Student: The target is a DUF4325 domain-containing protein from Capnocytophaga: METKKQHLIVKNIIDSDLAVSSDDGKKVYQAIVEALRRENIVELDFQGITIVITAFLNMAIGKLYQDFKGDFLNLHLKLVNVDDKDKALFKMVATYAKEYFANQEAFEQAVEEIL

The starting nanobody, numbered sequentially, is: EVQLVESGGGLVQPGGSLRLSCAASGRTFSIVAMAWFRQAPGQEREFVAGIYWFSERTLYADSVRGRFTNSRDNSKNTLYLQMNSLRAEDTAVYYCAAVTPSNPETFNPDNLTKYWGQGTLVTVSS

Backbone model:
């Protein structure tokens, strides 16, 4: 069985060079999920994106950890052309989402205790 | 550090509606939940509505269930509270809160803290 590589260009999916809204993040998330459920390797390309913020990344990338295990994502989702200034943010979003969804009940109980 | 700015408060008649907004800025990447609280004169601050940031699961106090709706926005890091069928007892200063790790290097459930906004006044009166 042949694993296909699918190249997704964020700028084309969101029709903008500004990755700043959760709605645009959802469009990217849905495209990634469709490809990953076919067991393809996804190459997510940030060429031409000038601004990236947490609202976008939490929805586009962070939410994937709700649906897929971190080890699976490490093997099947590759990020390319991420500007060096944004790499720390991408790592942090992925790390927090992975930890959150791996321990969701404990996090939600802790939240309810301080709310 | 997270900064929260509420807006949308005002004067409204009983049965009316208002929509509150809470814009978060600063170190927002580690927010795990956001919530609305309110404080009426002479009362303690009480929980109104909350949302878990990643899962979007929502929580409501019994007193507002069915009348108020939390939602996340089409803009960055903003929480809305849609308040319908307003009553005089809903009069209060409404505060936004965000729950985040106190230290971003130690993201775990034992390291959470709460940040507050300045509040926005909602008055429900004839």
């Amino acid at each position: 069985m042949e694993t296909k590589k699918q190249h997704l260009i964020v700028k084309n999916i969101i029709d903008s060079d500004l990755a700043v809204s959760s709605d645009d993040g959802k469009k990217v998330y849905q495209a990634i999920v469709e490809a990953l459920r076919r067991e393809n390797i996804v190459e997510l390309d940030f060429q031409g994106i000038t601004i990236v913020i947490t609202a976008f990344l939490n929805m586009a990338i962070g939410k994937l950890y709700q649906d897929f295990k971190g080890d699976f994502l490490n093997l099947h989702l590759k990020l390319v052309n991420v500007d060096d200034k944004d790499k720390a943010l991408f790592k942090m979003v992925a790390t927090y989402a992975k930890e959150y969804f791996a321990n969701q009940e404990a996090f939600e109980q802790a939240v309810e205790e301080i709310l | 550090e997270v900064q929260l700015v509420e807006s949308g408060g005002g004067l409204v008649q009983p049965g009316g509606s208002l929509r509150l907004s809470c814009a978060a800025s600063g170190r927002t990447f580690s927010i795990v939940a956001m919530a609305w609280f309110r404080q009426a004169p002479g009362q303690e601050r009480e929980f109104v509505a909350g949302i878990y940031w990643f899962s979007e699961r929502t929580l409501y106090a019994d007193s507002v269930r069915g009348r108020f709706t939390n939602s996340r926005d089409n803009s960055k890091n903003t929480l809305y509270l849609q308040m319908n069928s307003l009553r005089a007892e809903d009069t209060a200063v409404y505060y936004c809160a965000a729950v985040t790790p106190s230290n971003p290097e130690t993201f775990n459930p034992d390291n959470l803290t709460k940040y507050w906004g300045q509040g926005t006044l909602v008055t429900v009166s004839s």

Tutor: Every structure and outcome here is a computed prediction, not a measurement.

Student: The first trial makes binder mutations Glu56Gly and Thr113Lys, where the old residues graze target Met59 and Ile114, respectively. Would this variant be preferred?

Tutor: No, neither is predicted to bind better, so the start remains the baseline. Gly56 has no steady contact and Lys113 still grazes target Ile114, suggesting peripheral positions.

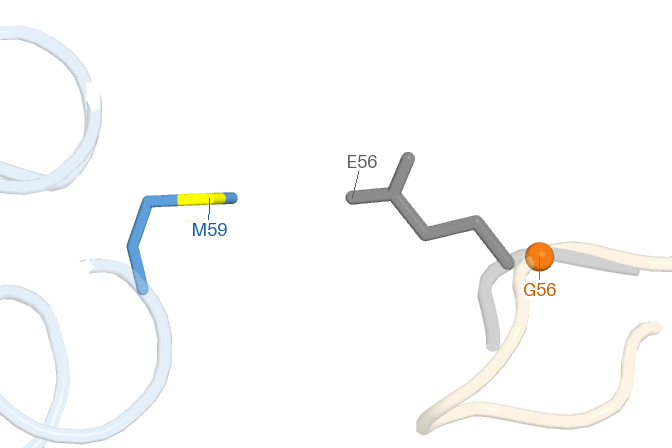
Glu56Gly near target Met59, with the old side chain gray, the new orange and the target blue. Throughout, dashed lines are the polar contacts of just the one model drawn; the description keeps to bonds found in a majority of the models.

Student: Rate Phe29Trp, Phe54Tyr and Phe107Leu. Binder Phe29 touches target Thr54, Met92 and Tyr96; the other two lie around target Tyr100.

Tutor: Together they help predicted binding and become the baseline. Trp29 reaches target Leu89, perhaps covering more hydrophobic surface, while Tyr54 and Leu107 keep aromatic partners. No single mutation can take the credit.

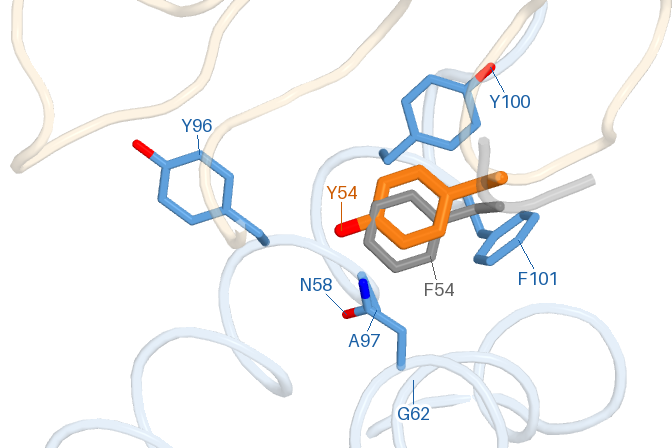
Phe54Tyr among target Asn58, Tyr100 and Phe101.

Student: Categorise Tyr54Met with Arg57Lys. Tyr54 rests on target Tyr100 and Phe101; Arg57 forms salt bridges with target Glu108 and Glu112.

Tutor: Affinity-neutral in the model, so the baseline stays. Met54 adds target Tyr96 and Ala97, while Lys57 bridges only to Glu108, possibly offsetting changes.

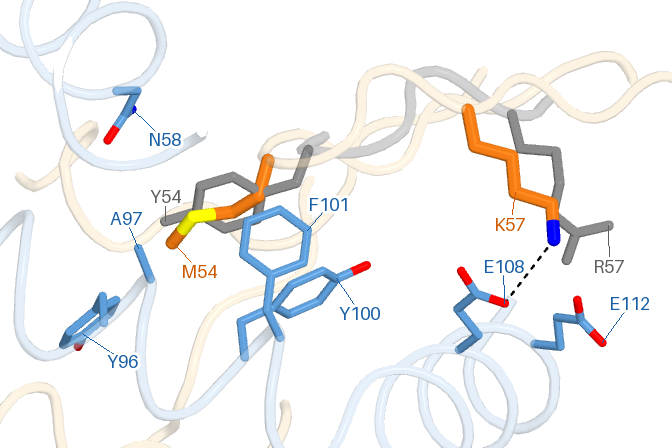
Tyr54Met and Arg57Lys with target Tyr100, Phe101, Glu108 and Glu112.

Student: How do Ser55Thr and Pro109Met alter the interaction? Ser55 brushes target Gln104 and Glu108; Pro109 sits against target Ala106 and Phe107.

Tutor: Predicted binding is essentially unaltered, and neither is kept. Met109 retains proline's partners and Thr55 meets target Phe101, but binder Val32 and Ala33 lose contacts.

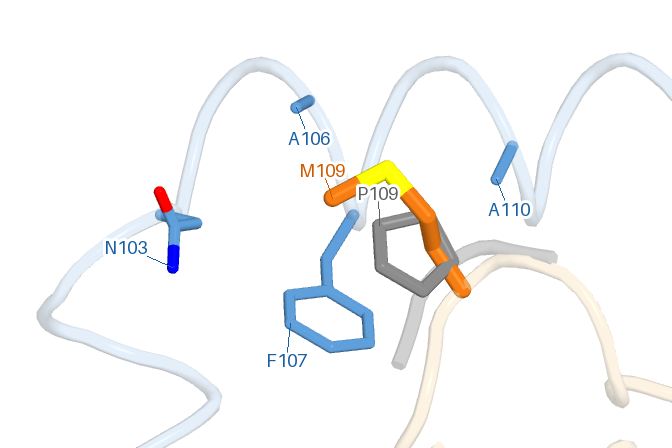
Pro109Met beside target Ala106 and Phe107.

Student: Are Ser30Glu, Tyr52Phe and Leu112Gly an upgrade? Ser30 touches target Tyr96, Tyr52 hydrogen-bonds to target Glu112 and the Glu108 backbone, and Leu112 meets target Ala110.

Tutor: No, a large predicted downgrade. There is no reliable pose to interpret, though glycine may remove useful hydrophobic contact.

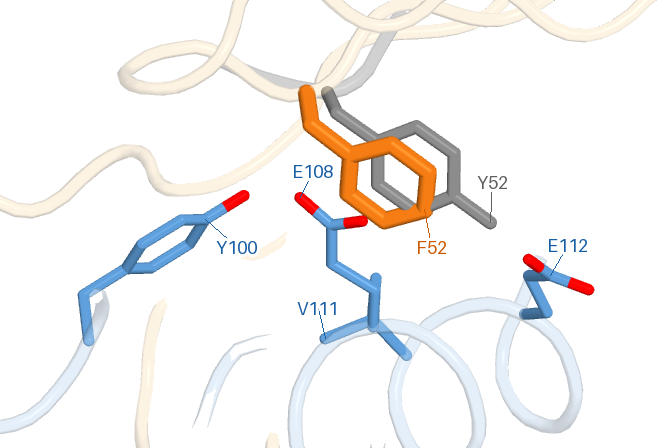
Tyr52Phe with target Glu108, Val111 and Glu112.

Student: Would Tyr52Val with Pro101Arg leave binding unaffected? Tyr52 also covers target Val111, and Pro101 rests on target Tyr96.

Tutor: No, predicted binding drops sharply, and the pose is uncertain. Losing the ring or putting charge near hydrophobic surface could be responsible.

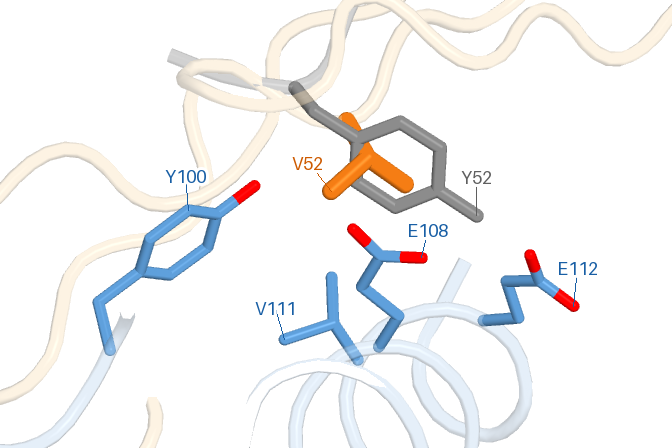
Tyr52Val with target Glu108, Val111 and Glu112.

Student: Would Tyr52Phe with Trp53Leu be preferred over the baseline? Tyr52 has those hydrogen bonds, while Trp53 only skims target Asn58.

Tutor: Yes, it is predicted to bind better and becomes the baseline. Phe52 still lies against target Glu108, Val111 and Glu112; Leu53 has no steady partner. The ring seems to matter more than its hydroxyl, which casts suspicion on Ser30Glu or Leu112Gly in the earlier trial.

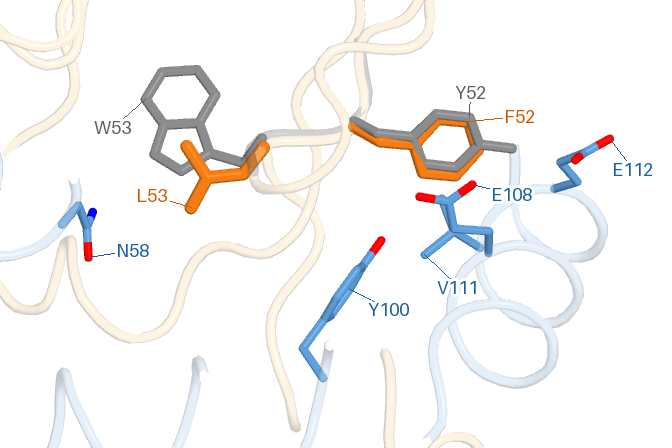
Tyr52Phe and Trp53Leu with target Asn58, Glu108, Val111 and Glu112.

Student: Rate Ser30Tyr, Arg57Asp and Leu59Val. Ser30 contacts target Tyr96, Arg57 pairs with target Glu108 and Glu112, and Leu59 leans on that same Glu112.

Tutor: They hurt predicted binding badly. Tyr30 hardly reaches target Tyr96, Val59 loses contact, and Asp57 sits near target Glu108, probably turning attraction into repulsion.

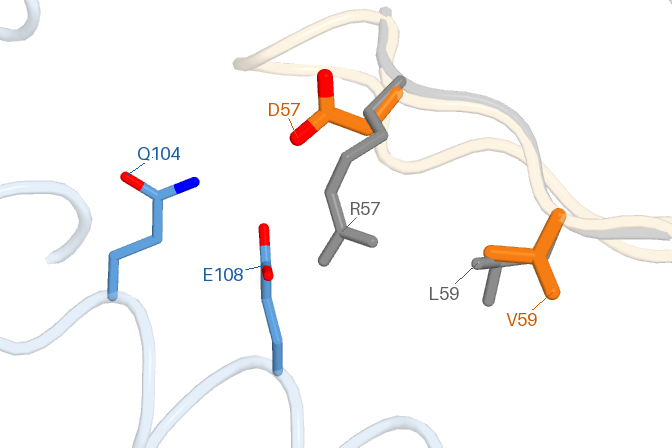
Arg57Asp and Leu59Val near target Gln104 and Glu108, with the old binder laid onto the new pose.

Student: Categorise Ala33Trp with Leu112Phe. Ala33 sits on target Val111; Leu112 lightly touches target Phe107, Ala110, Val111 and Ile114.

Tutor: Strongly affinity-reducing, as modelled, with no dependable pose. Both mutations add bulk against the same helix, so crowding is plausible.

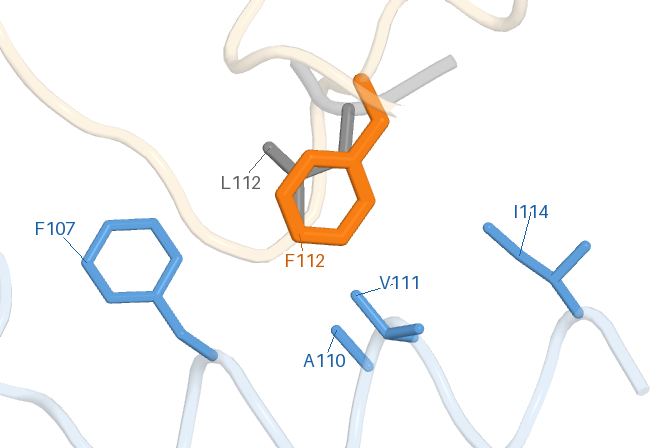
Leu112Phe with target Phe107, Ala110, Val111 and Ile114.

Student: How do Pro109Met and Leu112Tyr alter the interaction? Both old residues face that helix near target Phe107.

Tutor: It is predicted to be greatly diminished. Tyr112 presses onto the helix, but binder Ala33 loses target Val111, and binder Pro104 loses its backbone hydrogen bond to target Tyr96. Since Pro109Met appears in a neutral trial, tyrosine is the likelier cause.

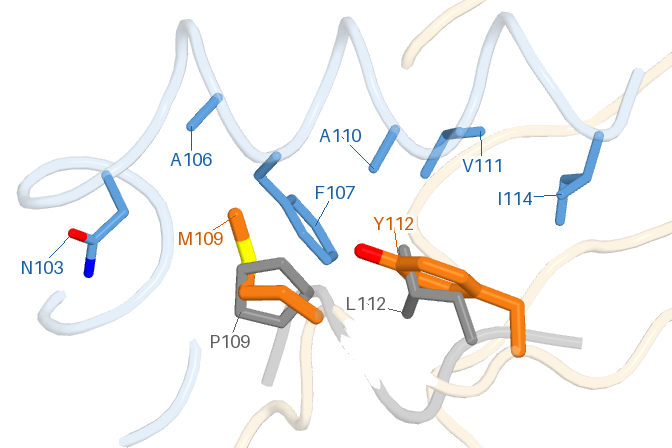
Leu112Tyr and Pro109Met along target Ala106, Phe107, Ala110 and Val111.

Student: Is Leu107Phe with Leu112Gly an upgrade? Leu107 contacts target Tyr96 and Phe107, and Leu112 skims the helix.

Tutor: No, a steep predicted downgrade. The binder's new Phe107 moves onto Leu112's former partners, while Gly112 only grazes target Ile114. Removing that leucine may let the CDR3 loop rearrange.

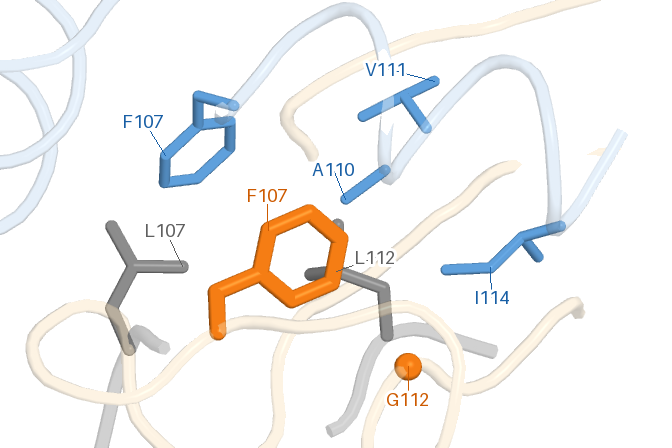
Leu107Phe and Leu112Gly near target Phe107, Ala110, Val111 and Ile114, with the old binder laid onto the new pose.

Student: Would Arg57Pro, Leu59Lys and Leu107Phe leave binding unaffected? Arg57 and Leu59 face the target's acidic patch; Leu107 touches its Tyr96 and Phe107.

Tutor: No, expected binding falls far. Lys59 gains a salt bridge to target Glu112 and binder Phe107 keeps leucine's partners, but arginine's bridges vanish. Lysine apparently cannot compensate, and proline may distort the backbone.

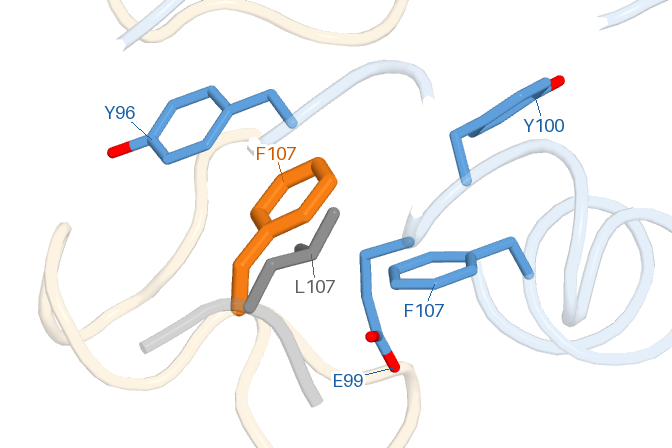
Leu107Phe among target Tyr96, Glu99, Tyr100 and Phe107.

Student: Would Trp29Phe with Pro101Phe be preferred? Trp29 covers target Leu89, Met92 and Tyr96, and Pro101 shares that tyrosine.

Tutor: No, the baseline is predicted to bind far better. Phe29 keeps the same partners, while binder Phe101 reaches target Phe107 and binder Leu107 loses it. Either the smaller ring at 29 or a disturbed CDR3 could be responsible.

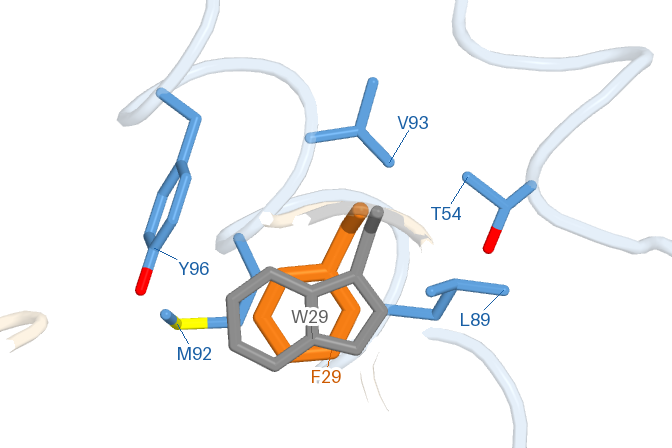
Trp29Phe against target Leu89, Met92 and Tyr96.

Student: Rate Trp29Phe with Tyr54Phe. Trp29 has the same contacts, and Tyr54 meets target Ala97, Tyr100 and Phe101.

Tutor: They hurt predicted binding greatly. Phe29 loses target Leu89, although Phe54 adds target Asn58 and Gly62. The contacts explain little, but both trials removing Trp29 fare poorly, suggesting its larger ring matters.

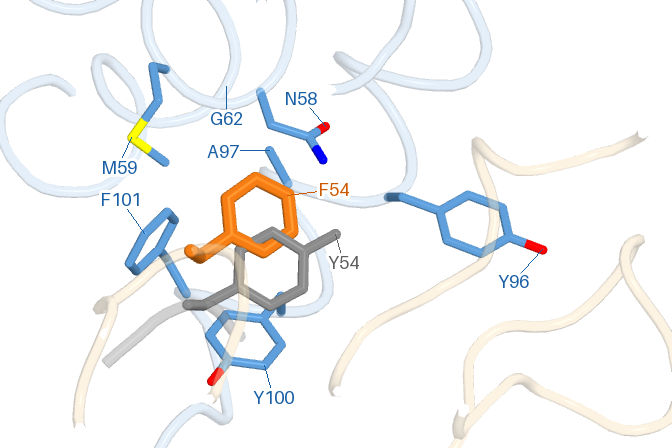
Tyr54Phe among target Asn58, Gly62, Tyr100 and Phe101.

Student: Categorise Phe52Tyr with Leu112Ala. Phe52 covers target Glu108, Val111 and Glu112, and Leu112 brushes the same helix.

Tutor: Strongly affinity-reducing in the prediction, with no trustworthy pose. Earlier baselines tolerate Tyr52, so shortening Leu112 is the stronger suspect.

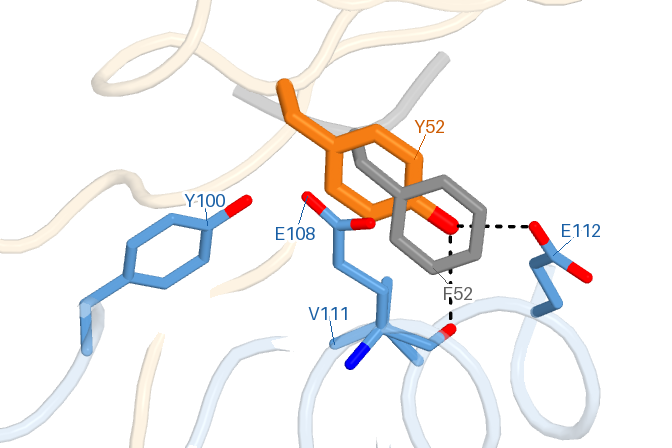
Phe52Tyr with target Glu108, Val111 and Glu112.

Student: How do Ser102Gly and Asn108Gly alter the interaction? Ser102 has no steady partner, and Asn108 grazes target Phe107.

Tutor: The modelled interaction is enhanced, giving a new baseline. The glycines touch little, but binder Arg27 and Thr28 gain hydrogen bonds to target Tyr96 and Thr54, respectively, as some CDR3 contacts go. Added backbone freedom may let the loops settle differently.

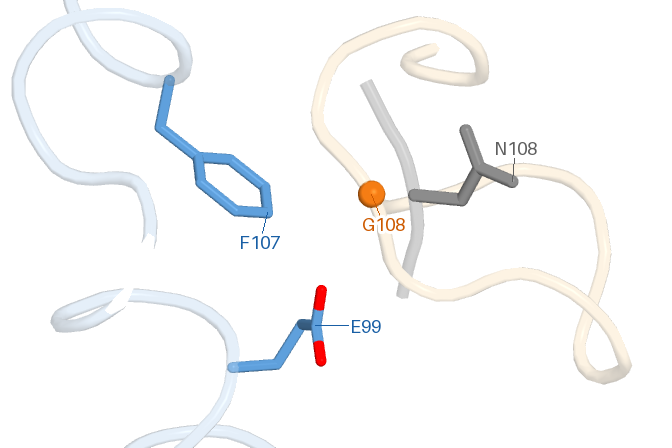
Asn108Gly near target Glu99 and Phe107.

Student: Is Ser30Ile with Gly108Val an upgrade? Ser30 rests on target Tyr96; Gly108 skims target Glu99 and Phe107.

Tutor: No, a large predicted downgrade. Ile30 still meets target Tyr96, but binder Arg27 loses its hydrogen bond and Trp29 loses target Leu89. Branched side chains may crowd CDR1 or stiffen CDR3.

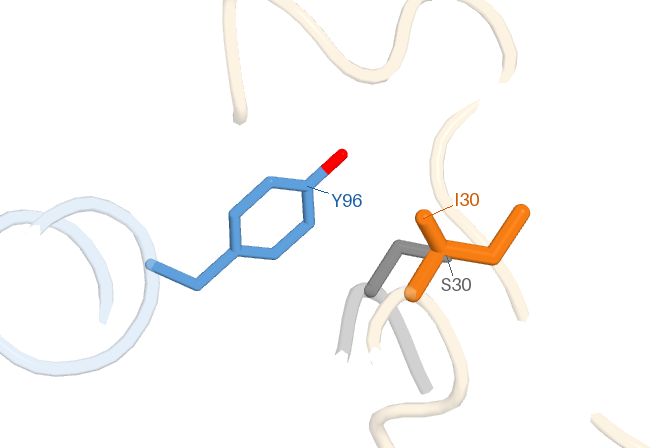
Ser30Ile beside target Tyr96.

Student: Would Phe52Met with Leu112Phe leave binding unaffected? Phe52 covers target Glu108, Val111 and Glu112; Leu112 now nestles against target Phe107, Ala110 and Val111.

Tutor: No, predicted binding plunges. Without a reliable pose, the lost ring at 52 and the extra bulk at 112 both remain possible causes.

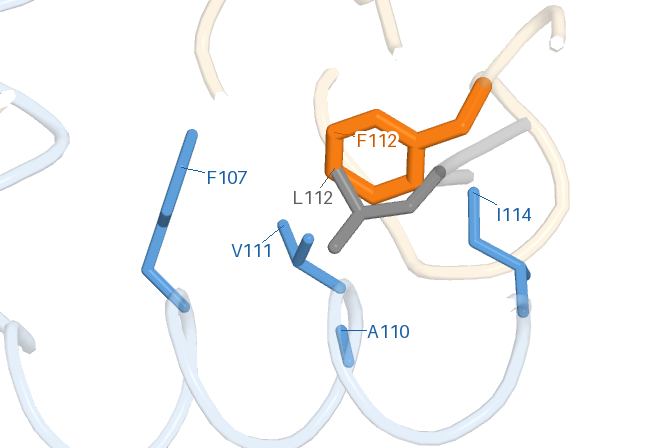
Leu112Phe with target Phe107, Ala110, Val111 and Ile114.

Student: Which design is best overall?

Tutor: The one carrying Phe29Trp, Tyr52Phe, Trp53Leu, Phe54Tyr, Ser102Gly, Phe107Leu and Asn108Gly. Its modelled interface is confident, and it is predicted to bind far better than the start: EVQLVESGGGLVQPGGSLRLSCAASGRTWSIVAMAWFRQAPGQEREFVAGIFLYSERTLYADSVRGRFTNSRDNSKNTLYLQMNSLRAEDTAVYYCAAVTPGNPETLGPDNLTKYWGQGTLVTVSS

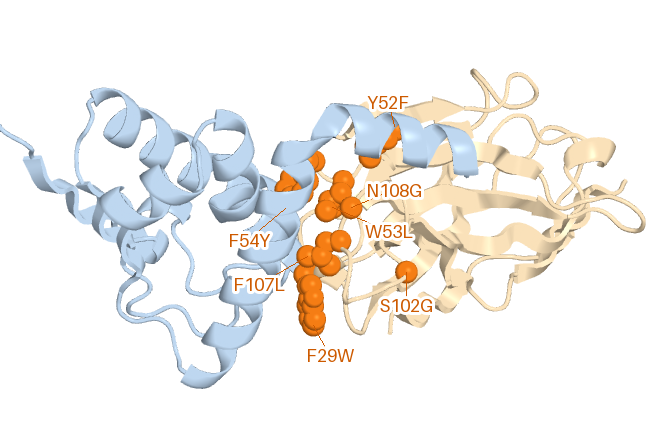
The final complex, target pale blue and binder pale orange, with side chains that differ from the start as orange spheres.

Student: What does this target want from a binder?

Tutor: The predictions favor aromatic cover for its helices: Trp29 on target Leu89, Met92, Val93 and Tyr96; Phe52 on target Val111; and Tyr54 on target Tyr100 and Phe101, where methionine also seems tolerated. They favor positive charge at binder position 57, facing target Glu108 and Glu112, and a CDR3 with leucines at 107 and 112 and glycines at 102 and 108.

They disfavor aspartate or proline at binder position 57, losing the ring at 52, and larger side chains at 30, 33 or 101. Every trial replacing Leu112, with something larger or smaller, fares far worse. Because the mutations come in groups, these individual preferences remain inferences.